# Fitting nanobody loops to a DUF5615 family PIN-like protein

How do you grip a surface where nonpolar side chains sit among polar and charged ones? A binder has to cover the greasy parts while giving any polar group it buries a substitute for water. That is the problem posed by this helix-and-strand site on the target, a DUF5615 family PIN-like protein from Planctomycetota.

Target sequence, possibly one domain of the protein: MGMTLRYLLDENQRGVLWHVIQRHNARGIDPIDAVRVGDVPELPLGSDDATILRWAEREERILVTFDRSSMSQHLVEHQAAGNHCPGIFLVLSDSKPVNVVTFLVLAAYASESSEWRDWIKYVD

Starting nanobody (VHH): QVQLQESGGGTVQPGGSLKLSCSAAPEIASSLKVMGWFRQAPGQEREFVAGIVLFDDFTYYADSVKGRFTISRDNAMNAVYLQMNSVKAEDTAVYYCAAGIRVRNLSPAEYYDYWGQGTQVTVSS

Here is the predicted structure of the unmutated complex.
């Protein structure tokens, strides 16, 4: 059984989580599929949350984001427009990147994508 | 066991005000992520009134109450309130407190894990 989840990262810092993911994947064991805002042509840096959510739904990627206080509003507005969210993993500010990657791997290989639909899950 | 307890219901004249309260039992309080109010009038289905996300205090209202009702919370008490202003006859209903352990859309009743017993609000002239 392969990986069940794919991710879209929206980081507002040096990309520390991104680099830890890349090092994890380079090991070749339980790789995870992640892309990030700024590297996707449709999602340049500074893309608004509504655009990010719509893209994430279309591409069936769980949004991994940091400390976005307006995300609940954007999710409600997204759903009010008739859309759904594959899931949002909100990474808390004191989380260690290696622990976050451990969670992302576990979720990708040990959960079903439907479990996260329309849910903001806090990751610490 | 009572896990959510509503209070504050009663009779109020049209145009008046009333404040409902809901407190969560300590056993569930730390797990809650959202709280909300629903109502059910005789012969009608239960409908969403207002909700709040406890992490960021995001609030959302049904169109029928927007501008008249305000949901708020007490940071210390694991309690939410519904301030009902400019009440109308159409607001007559049993009001239910609801709470959920996951942050999702606030309006679908199926996203709430705990429900109170309800408190009657009657708007009569």
């Amino acid at each position: 059984m392969g990986m069940t989840l794919r991710y879209l990262l929206d980081e507002n810092q040096r990309g520390v989580l991104w680099h830890v993911i890349q090092r994890h994947n380079a090991r070749g064991i339980d790789p995870i599929d992640a892309v990030r805002v700024g590297d996707v042509p449709e999602l340049p840096l500074g893309s608004d949350d509504a655009t990010i959510l719509r893209w994430a739904e279309r591409e069936e990627r769980i949004l991994v984001t940091f400390d976005r206080s307006s995300m609940s509003q954007h999710l409600v507005e997204h759903q009010a427009a008739g859309n759904h969210c594959p899931g949002i993993f909100l990474v808390l500010s004191d989380s260690k990147p290696v622990n976050v990657v451990t969670f992302l791997v576990l979720a990708a290989y040990a959960s079903e994508s439907s479990e996260w639909r329309d849910w903001i899950k806090y990751v610490d | 066991q009572v896990q959510l307890q509503e209070s504050g219901g009663g009779t109020v004249q049209p145009g008046g005000s009333l404040k409902l309260s809901c407190s969560a039992a300590p056993e569930i309080a730390s797990s809650l992520k959202v709280m909300g109010w629903f109502r059910q009038a005789p012969g009608q289905e239960r409908e969403f009134v207002a909700g709040i996300v406890l992490f960021d205090d995001f609030t959302y209202y049904a169109d029928s109450v927007k501008g008249r009702f305000t949901i708020s919370r007490d940071n210390a008490m694991n309690a939410v309130y519904l301030q009902m202003n400019s009440v109308k006859a159409e607001d007559t209903a049993v009001y239910y407190c609801a709470a959920g352990i996951r942050v999702r859309n606030l309006s679908p009743a199926e996203y709430y894990d705990y429900w109170g017993q309800g408190t009657q609000v009657t708007v009569s002239s």

All structures and binding effects here are computed, and none is measured. Numbering is sequential along each chain and follows no antibody scheme. Each trial modifies the best design so far and is compared with it.

## Trial 1: V103I

V103I, in the binder's CDR3 loop, underperforms in silico, so Val103 stays. Isoleucine adds one carbon to an already branched side chain. Neither this variant nor the starting design can be placed reliably on the target, so contacts cannot explain the difference.

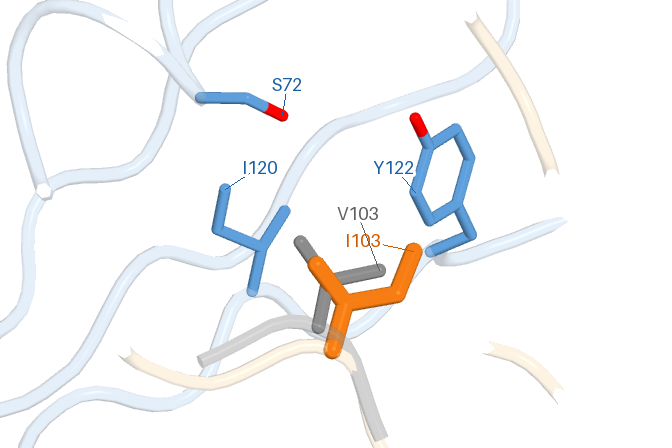
V103I with target Ser72, Ile120 and Tyr122, showing the old side chain in gray, the new one in orange and target residues in blue. The close-ups each come from a single predicted structure, whose polar contacts are dashed; the description keeps to bonds found in a majority of the models.

## Trial 2: N105G

The CDR3 replacement N105G is predicted to be advantageous and is carried forward. The nanobody now adopts a credible pose, with Gly105 just grazing target Gln79. Such a faint contact probably contributes little. More plausibly, removing the asparagine amide relieves an awkward polar fit, or glycine lets the loop turn more comfortably.

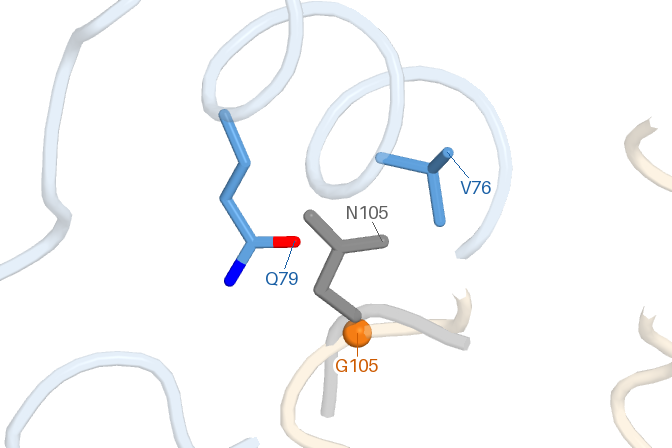
N105G beside target Val76 and Gln79.

## Trial 3: Y60R, V103F and R104Q

Combining Y60R in CDR2 with V103F and R104Q in CDR3 is predicted to diminish binding, and the set is dropped.

Arg60 rests against target Val76 as the tyrosine does. Phe103 keeps valine's backbone hydrogen bond with target Ile120, but trades contact with target Tyr122 for the helix residues Ser72, Leu75 and Val76. Gln104 bonds to the target backbone at Arg117, whereas Arg104 does so at Glu115. Elsewhere, binder Lys33 reaches target Tyr122, and binder Tyr111 loses its packing against target Asp118. New contacts do not guarantee a better design, though no single replacement can be blamed.

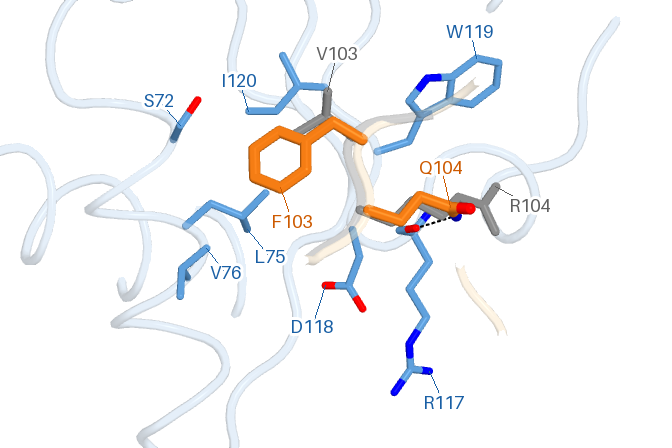
V103F and R104Q among target Ser72, Leu75, Val76 and Arg117 through Ile120.

## Trial 4: F55I, D56N and R104H

F55I and D56N in CDR2, with R104H in CDR3, are predicted to be severely damaging and are not kept. No dependable pose remains.

In the best design so far, Phe55 lies against target Arg68 and Tyr122, and Asp56 hydrogen-bonds to target Ser72. Arg104 bonds to target Gln79 and Glu115 while leaning on Asp118 and Trp119. Losing a phenyl ring, a negative charge or arginine's reach could each matter.

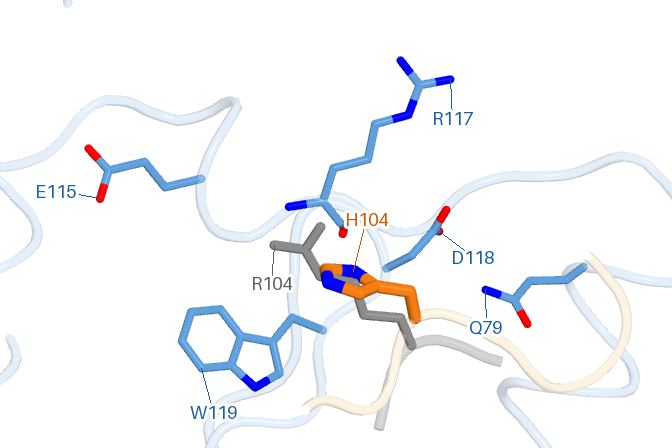
R104H laid onto the earlier design's pose, with target Gln79, Glu115, Arg117, Asp118 and Trp119.

## Trial 5: F55P, F58L and Y111D

The variant carrying F55P and F58L in CDR2 and Y111D in CDR3 underperforms by a wide margin in silico. It has no convincing placement and is discarded.

Three aromatic rings disappear together: Phe55 from target Arg68 and Tyr122, Phe58 from target Ser72, Gln73 and Val76, and Tyr111 from its hydrogen-bond partner, target Asp118. Besides the lost surface, Asp111 could bring two negative charges close together.

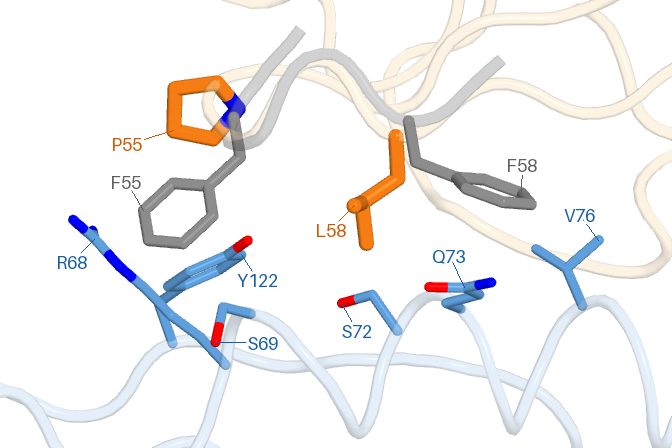
F58L and F55P with target Arg68, Ser69, Ser72, Gln73, Val76 and Tyr122.

## Trial 6: V103I, R104H and E110D

Together, the CDR3 replacements V103I, R104H and E110D are predicted to be tolerated, with essentially no change, so the best design so far stands.

Ile103 reproduces valine's backbone bond to target Ile120 and its packing with Ile120 and Tyr122. His104 only skims the target and lacks arginine's hydrogen bonds, but the backbone of binder Gly105 picks up one to target Gln79, perhaps compensating. Neither acid at position 110 makes a lasting contact. Since R104H is accommodated here, the CDR2 replacements become the likelier cause in trial 4.

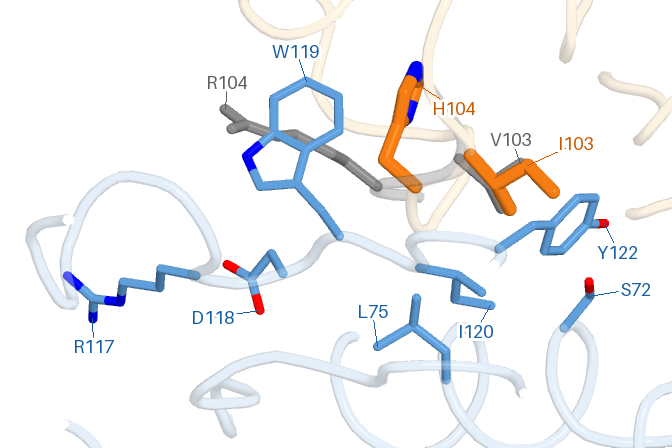
V103I and R104H with target Ser72, Leu75, Arg117 through Ile120, and Tyr122.

## Trial 7: G105S

G105S in CDR3 is predicted to diminish binding, so glycine stays. Serine presses against target Gln79 and hydrogen-bonds to it, where glycine hardly reaches. However, the backbone of binder Arg104 loses its own bond to Gln79. The new hydroxyl appears to displace an existing interaction, and it may also pay a price for shedding water.

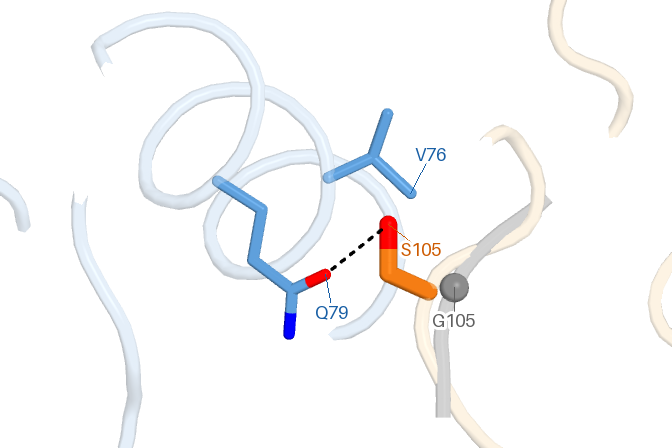
G105S next to target Val76 and Gln79.

## Trial 8: V53W, Y60W and R104N

With V53W and Y60W in CDR2 and R104N in CDR3, predicted binding diminishes sharply. The pose becomes uncertain, and the variant is set aside.

Val53 and Tyr60 sit against the target helix at Ser72 and Val76, respectively, where tryptophans may be too bulky. Asparagine is also probably too short to reach the backbone of target Glu115 as Arg104 does. These effects cannot be separated.

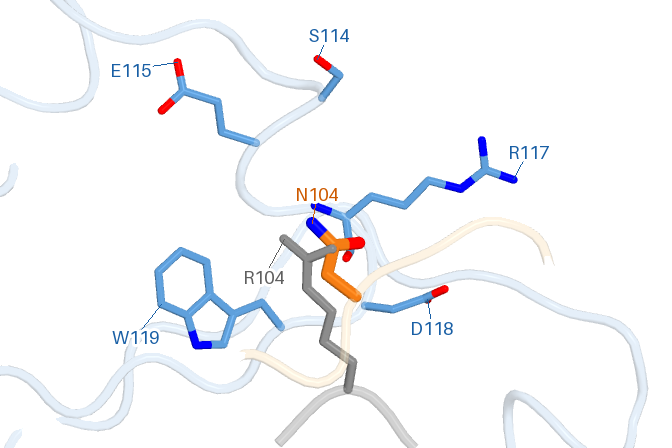
R104N laid onto the earlier design's pose, near target Ser114, Glu115, Arg117, Asp118 and Trp119.

## Trial 9: Y60Q, R102V and G105A

Y60Q in CDR2 plus R102V and G105A in CDR3 is predicted to be highly damaging, and none is retained. Without a trustworthy pose, only the old contacts offer clues. Tyr60 covers target Val76, Arg102 lies along target Trp119, and Gly105 brushes target Gln79. The first two replacements may remove useful packing, while alanine may restrict the loop's turn.

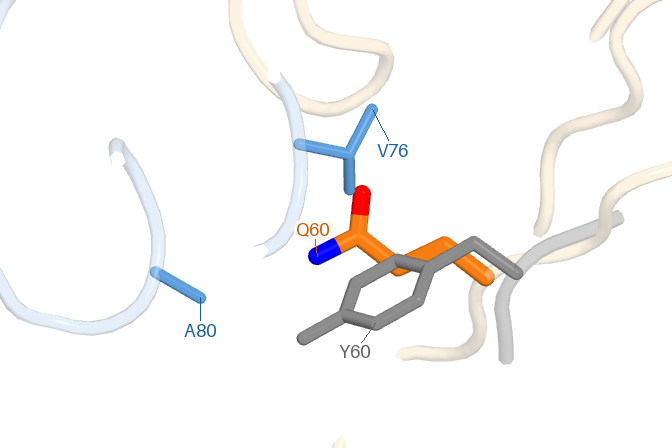
Y60Q with target Val76 and Ala80.

## Trial 10: G105R

On its own, G105R in CDR3 greatly underperforms in silico and is rejected. Glycine's light touch on target Gln79 gives way to a complex with no settled arrangement. Asparagine, serine and arginine all fare worse than glycine, suggesting that this spot disfavors polar side chains or needs a particular backbone shape.

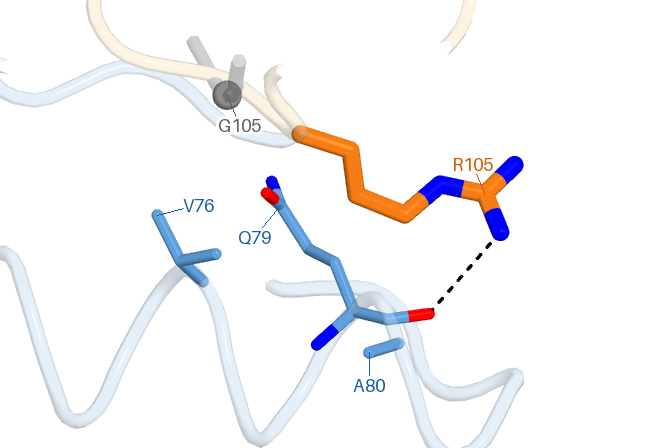
G105R near target Val76, Gln79 and Ala80.

## Trial 11: R102I

R102I in CDR3 is predicted to diminish binding drastically, so Arg102 remains. The arginine rests on target Trp119, whereas the isoleucine variant has no reliable pose. A long chain ending in a flat, positive group suits the face of a tryptophan ring, and a short, branched hydrocarbon probably cannot imitate it.

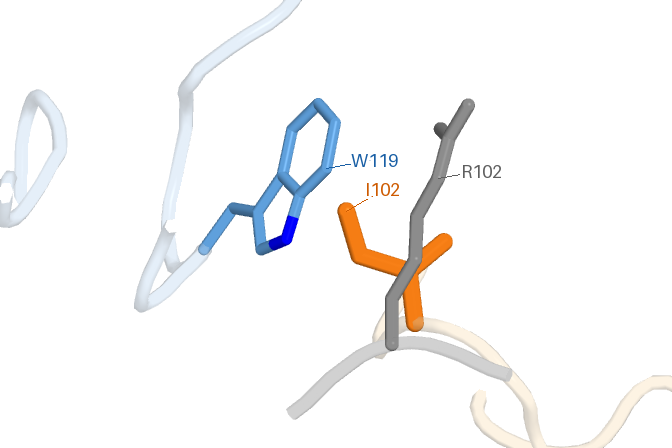
R102I laid onto the earlier design's pose, beside target Trp119.

## Trial 12: V53I, G105P and S107G

V53I in CDR2, with G105P and S107G in CDR3, is predicted to boost binding greatly. All three enter the best design so far.

Ile53 keeps valine's contact with target Ser72. Where glycine only grazes target Gln79, Pro105 nestles against Leu75, Gln79 and Asp118. Position 107 has no persistent contact before or after. Nearby, binder Pro108 now meets target Gln79, while binder Arg104 gives up its bond to Gln79 and bonds to the backbone of target Arg117.

Proline may both stiffen a useful turn and supply compact nonpolar surface, which would fit the poor showing of polar residues here. Still, no variant isolates it, so the credit belongs to the set.

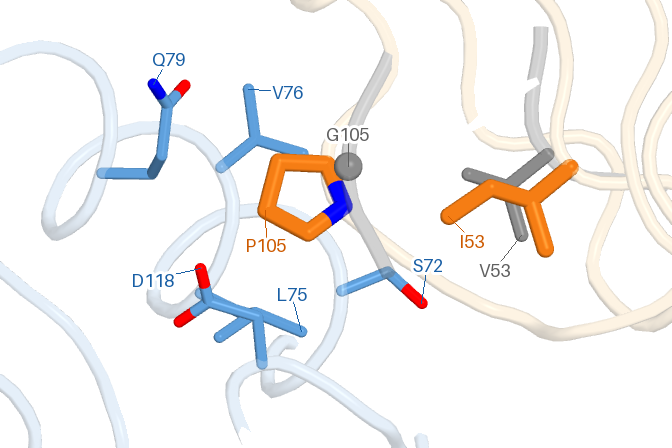
G105P and V53I with target Ser72, Leu75, Val76, Gln79 and Asp118.

## Trial 13: Y60S, L106A and Y111W

Y60S in CDR2, joined by L106A and Y111W in CDR3, underperforms heavily in silico. The variant lacks a clear pose and is dropped.

Serine is unlikely to cover target Val76 as Tyr60 does, and tryptophan lacks the hydroxyl with which Tyr111 probably bonds to target Asp118. Leu106 has only marginal contact with target Val76, though it might support the loop's shape.

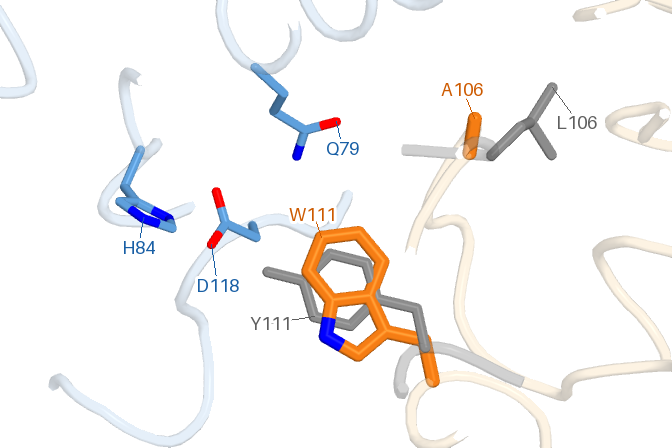
Y111W and L106A with target Gln79, His84 and Asp118.

## Trial 14: R102V

The single CDR3 replacement R102V is predicted to be very damaging and is not adopted. As with isoleucine, removing the arginine that lies on target Trp119 leaves no credible pose. Hydrophobicity alone seems insufficient here. R102V might also account for trial 9, although the surrounding design differs.

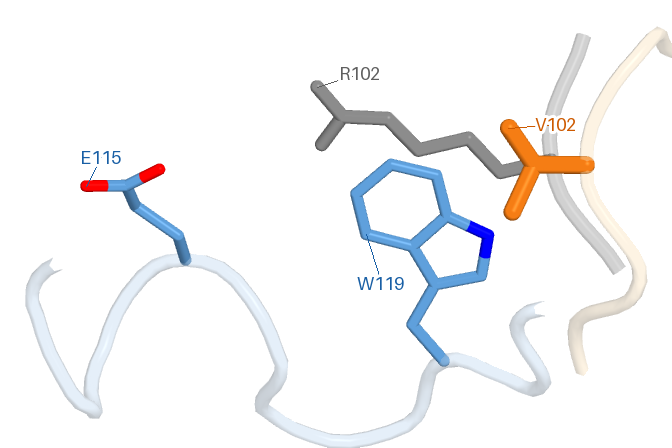
R102V beside target Glu115 and Trp119.

## Trial 15: I53A, R104K and Y111V

Making I53A in CDR2 alongside R104K and Y111V in CDR3 is predicted to diminish binding steeply. The complex is no longer well defined, and the best design so far is unchanged.

Alanine offers target Ser72 less surface than Ile53, and valine cannot replace the side-chain hydrogen bonding of Tyr111 near target Asp118. Lysine keeps the charge of Arg104 but may not match its fit with target Arg117 and Trp119. Any of these could contribute.

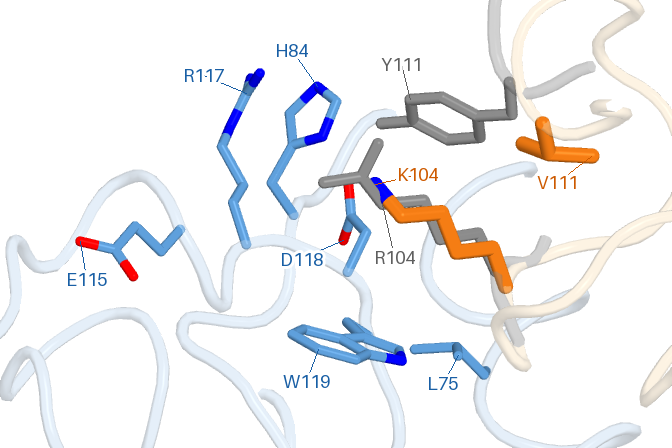
R104K and Y111V with target Leu75, His84, Glu115, Arg117, Asp118 and Trp119.

## Trial 16: F58H

F58H in CDR2 strongly underperforms in silico, and phenylalanine stays. Phe58 spans target Ser72, Gln73 and Val76, while the histidine variant cannot be positioned with confidence. This stretch of helix seems to prefer a nonpolar ring to a smaller, polar one, even though two of those target residues are themselves polar.

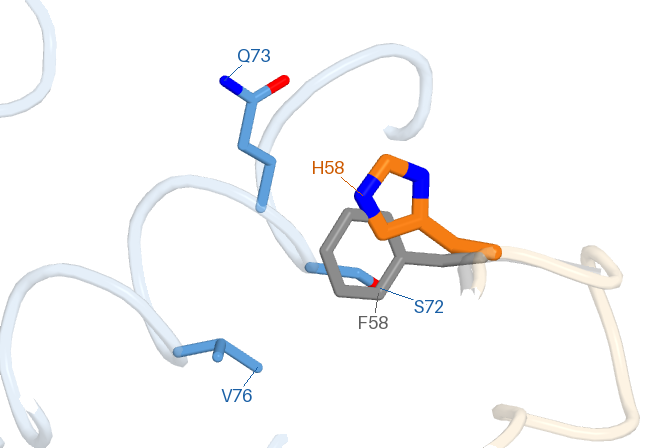
F58H laid onto the earlier design's pose, with target Ser72, Gln73 and Val76.

## What this target wants from a binder

The overall best design comes from trial 12 and differs from the start by V53I, N105P and S107G. It far outperforms the start in silico, with moderate confidence in its modelled interface.

Final sequence: QVQLQESGGGTVQPGGSLKLSCSAAPEIASSLKVMGWFRQAPGQEREFVAGIILFDDFTYYADSVKGRFTISRDNAMNAVYLQMNSVKAEDTAVYYCAAGIRVRPLGPAEYYDYWGQGTQVTVSS

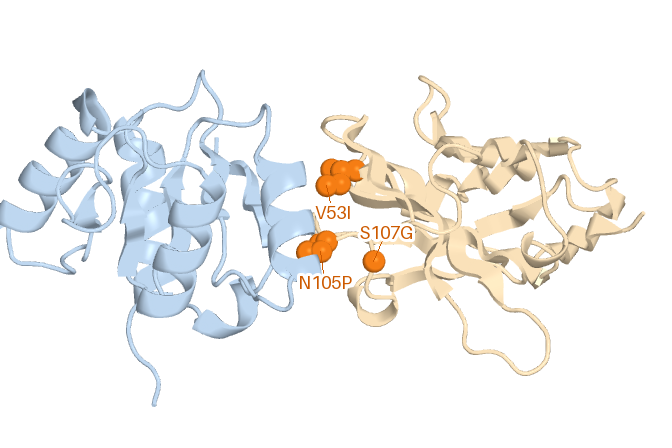
The whole final complex, with the target in pale blue, the binder in pale orange and side chains that differ from the start as orange spheres.

In CDR2, the predictions favor mostly nonpolar cover for the target helix: Ile53 against Ser72, Phe58 across Ser72, Gln73 and Val76, and Tyr60 over Val76. Binder Phe55 adds a ring against target Arg68 and Tyr122, and Asp56 gives target Ser72 a hydrogen-bond partner. Of these positions, only 58 is tested alone.

In CDR3, they favor arginine at 102 against target Trp119, and valine at 103 pairing backbone to backbone with target Ile120. Arg104 bonds to the target backbone, though histidine is tolerated in one combination. Position 105 does well with glycine and best with proline accompanied by Ile53 and Gly107. Binder Pro108 meets target Gln79, and Tyr111 supplies a ring and a hydrogen bond to target Asp118.

The predictions argue against short, branched residues at 102, polar side chains at 105 and histidine at 58. Less directly, they discourage replacing the aromatic residues at 55, 60 and 111, since every combination that does so underperforms.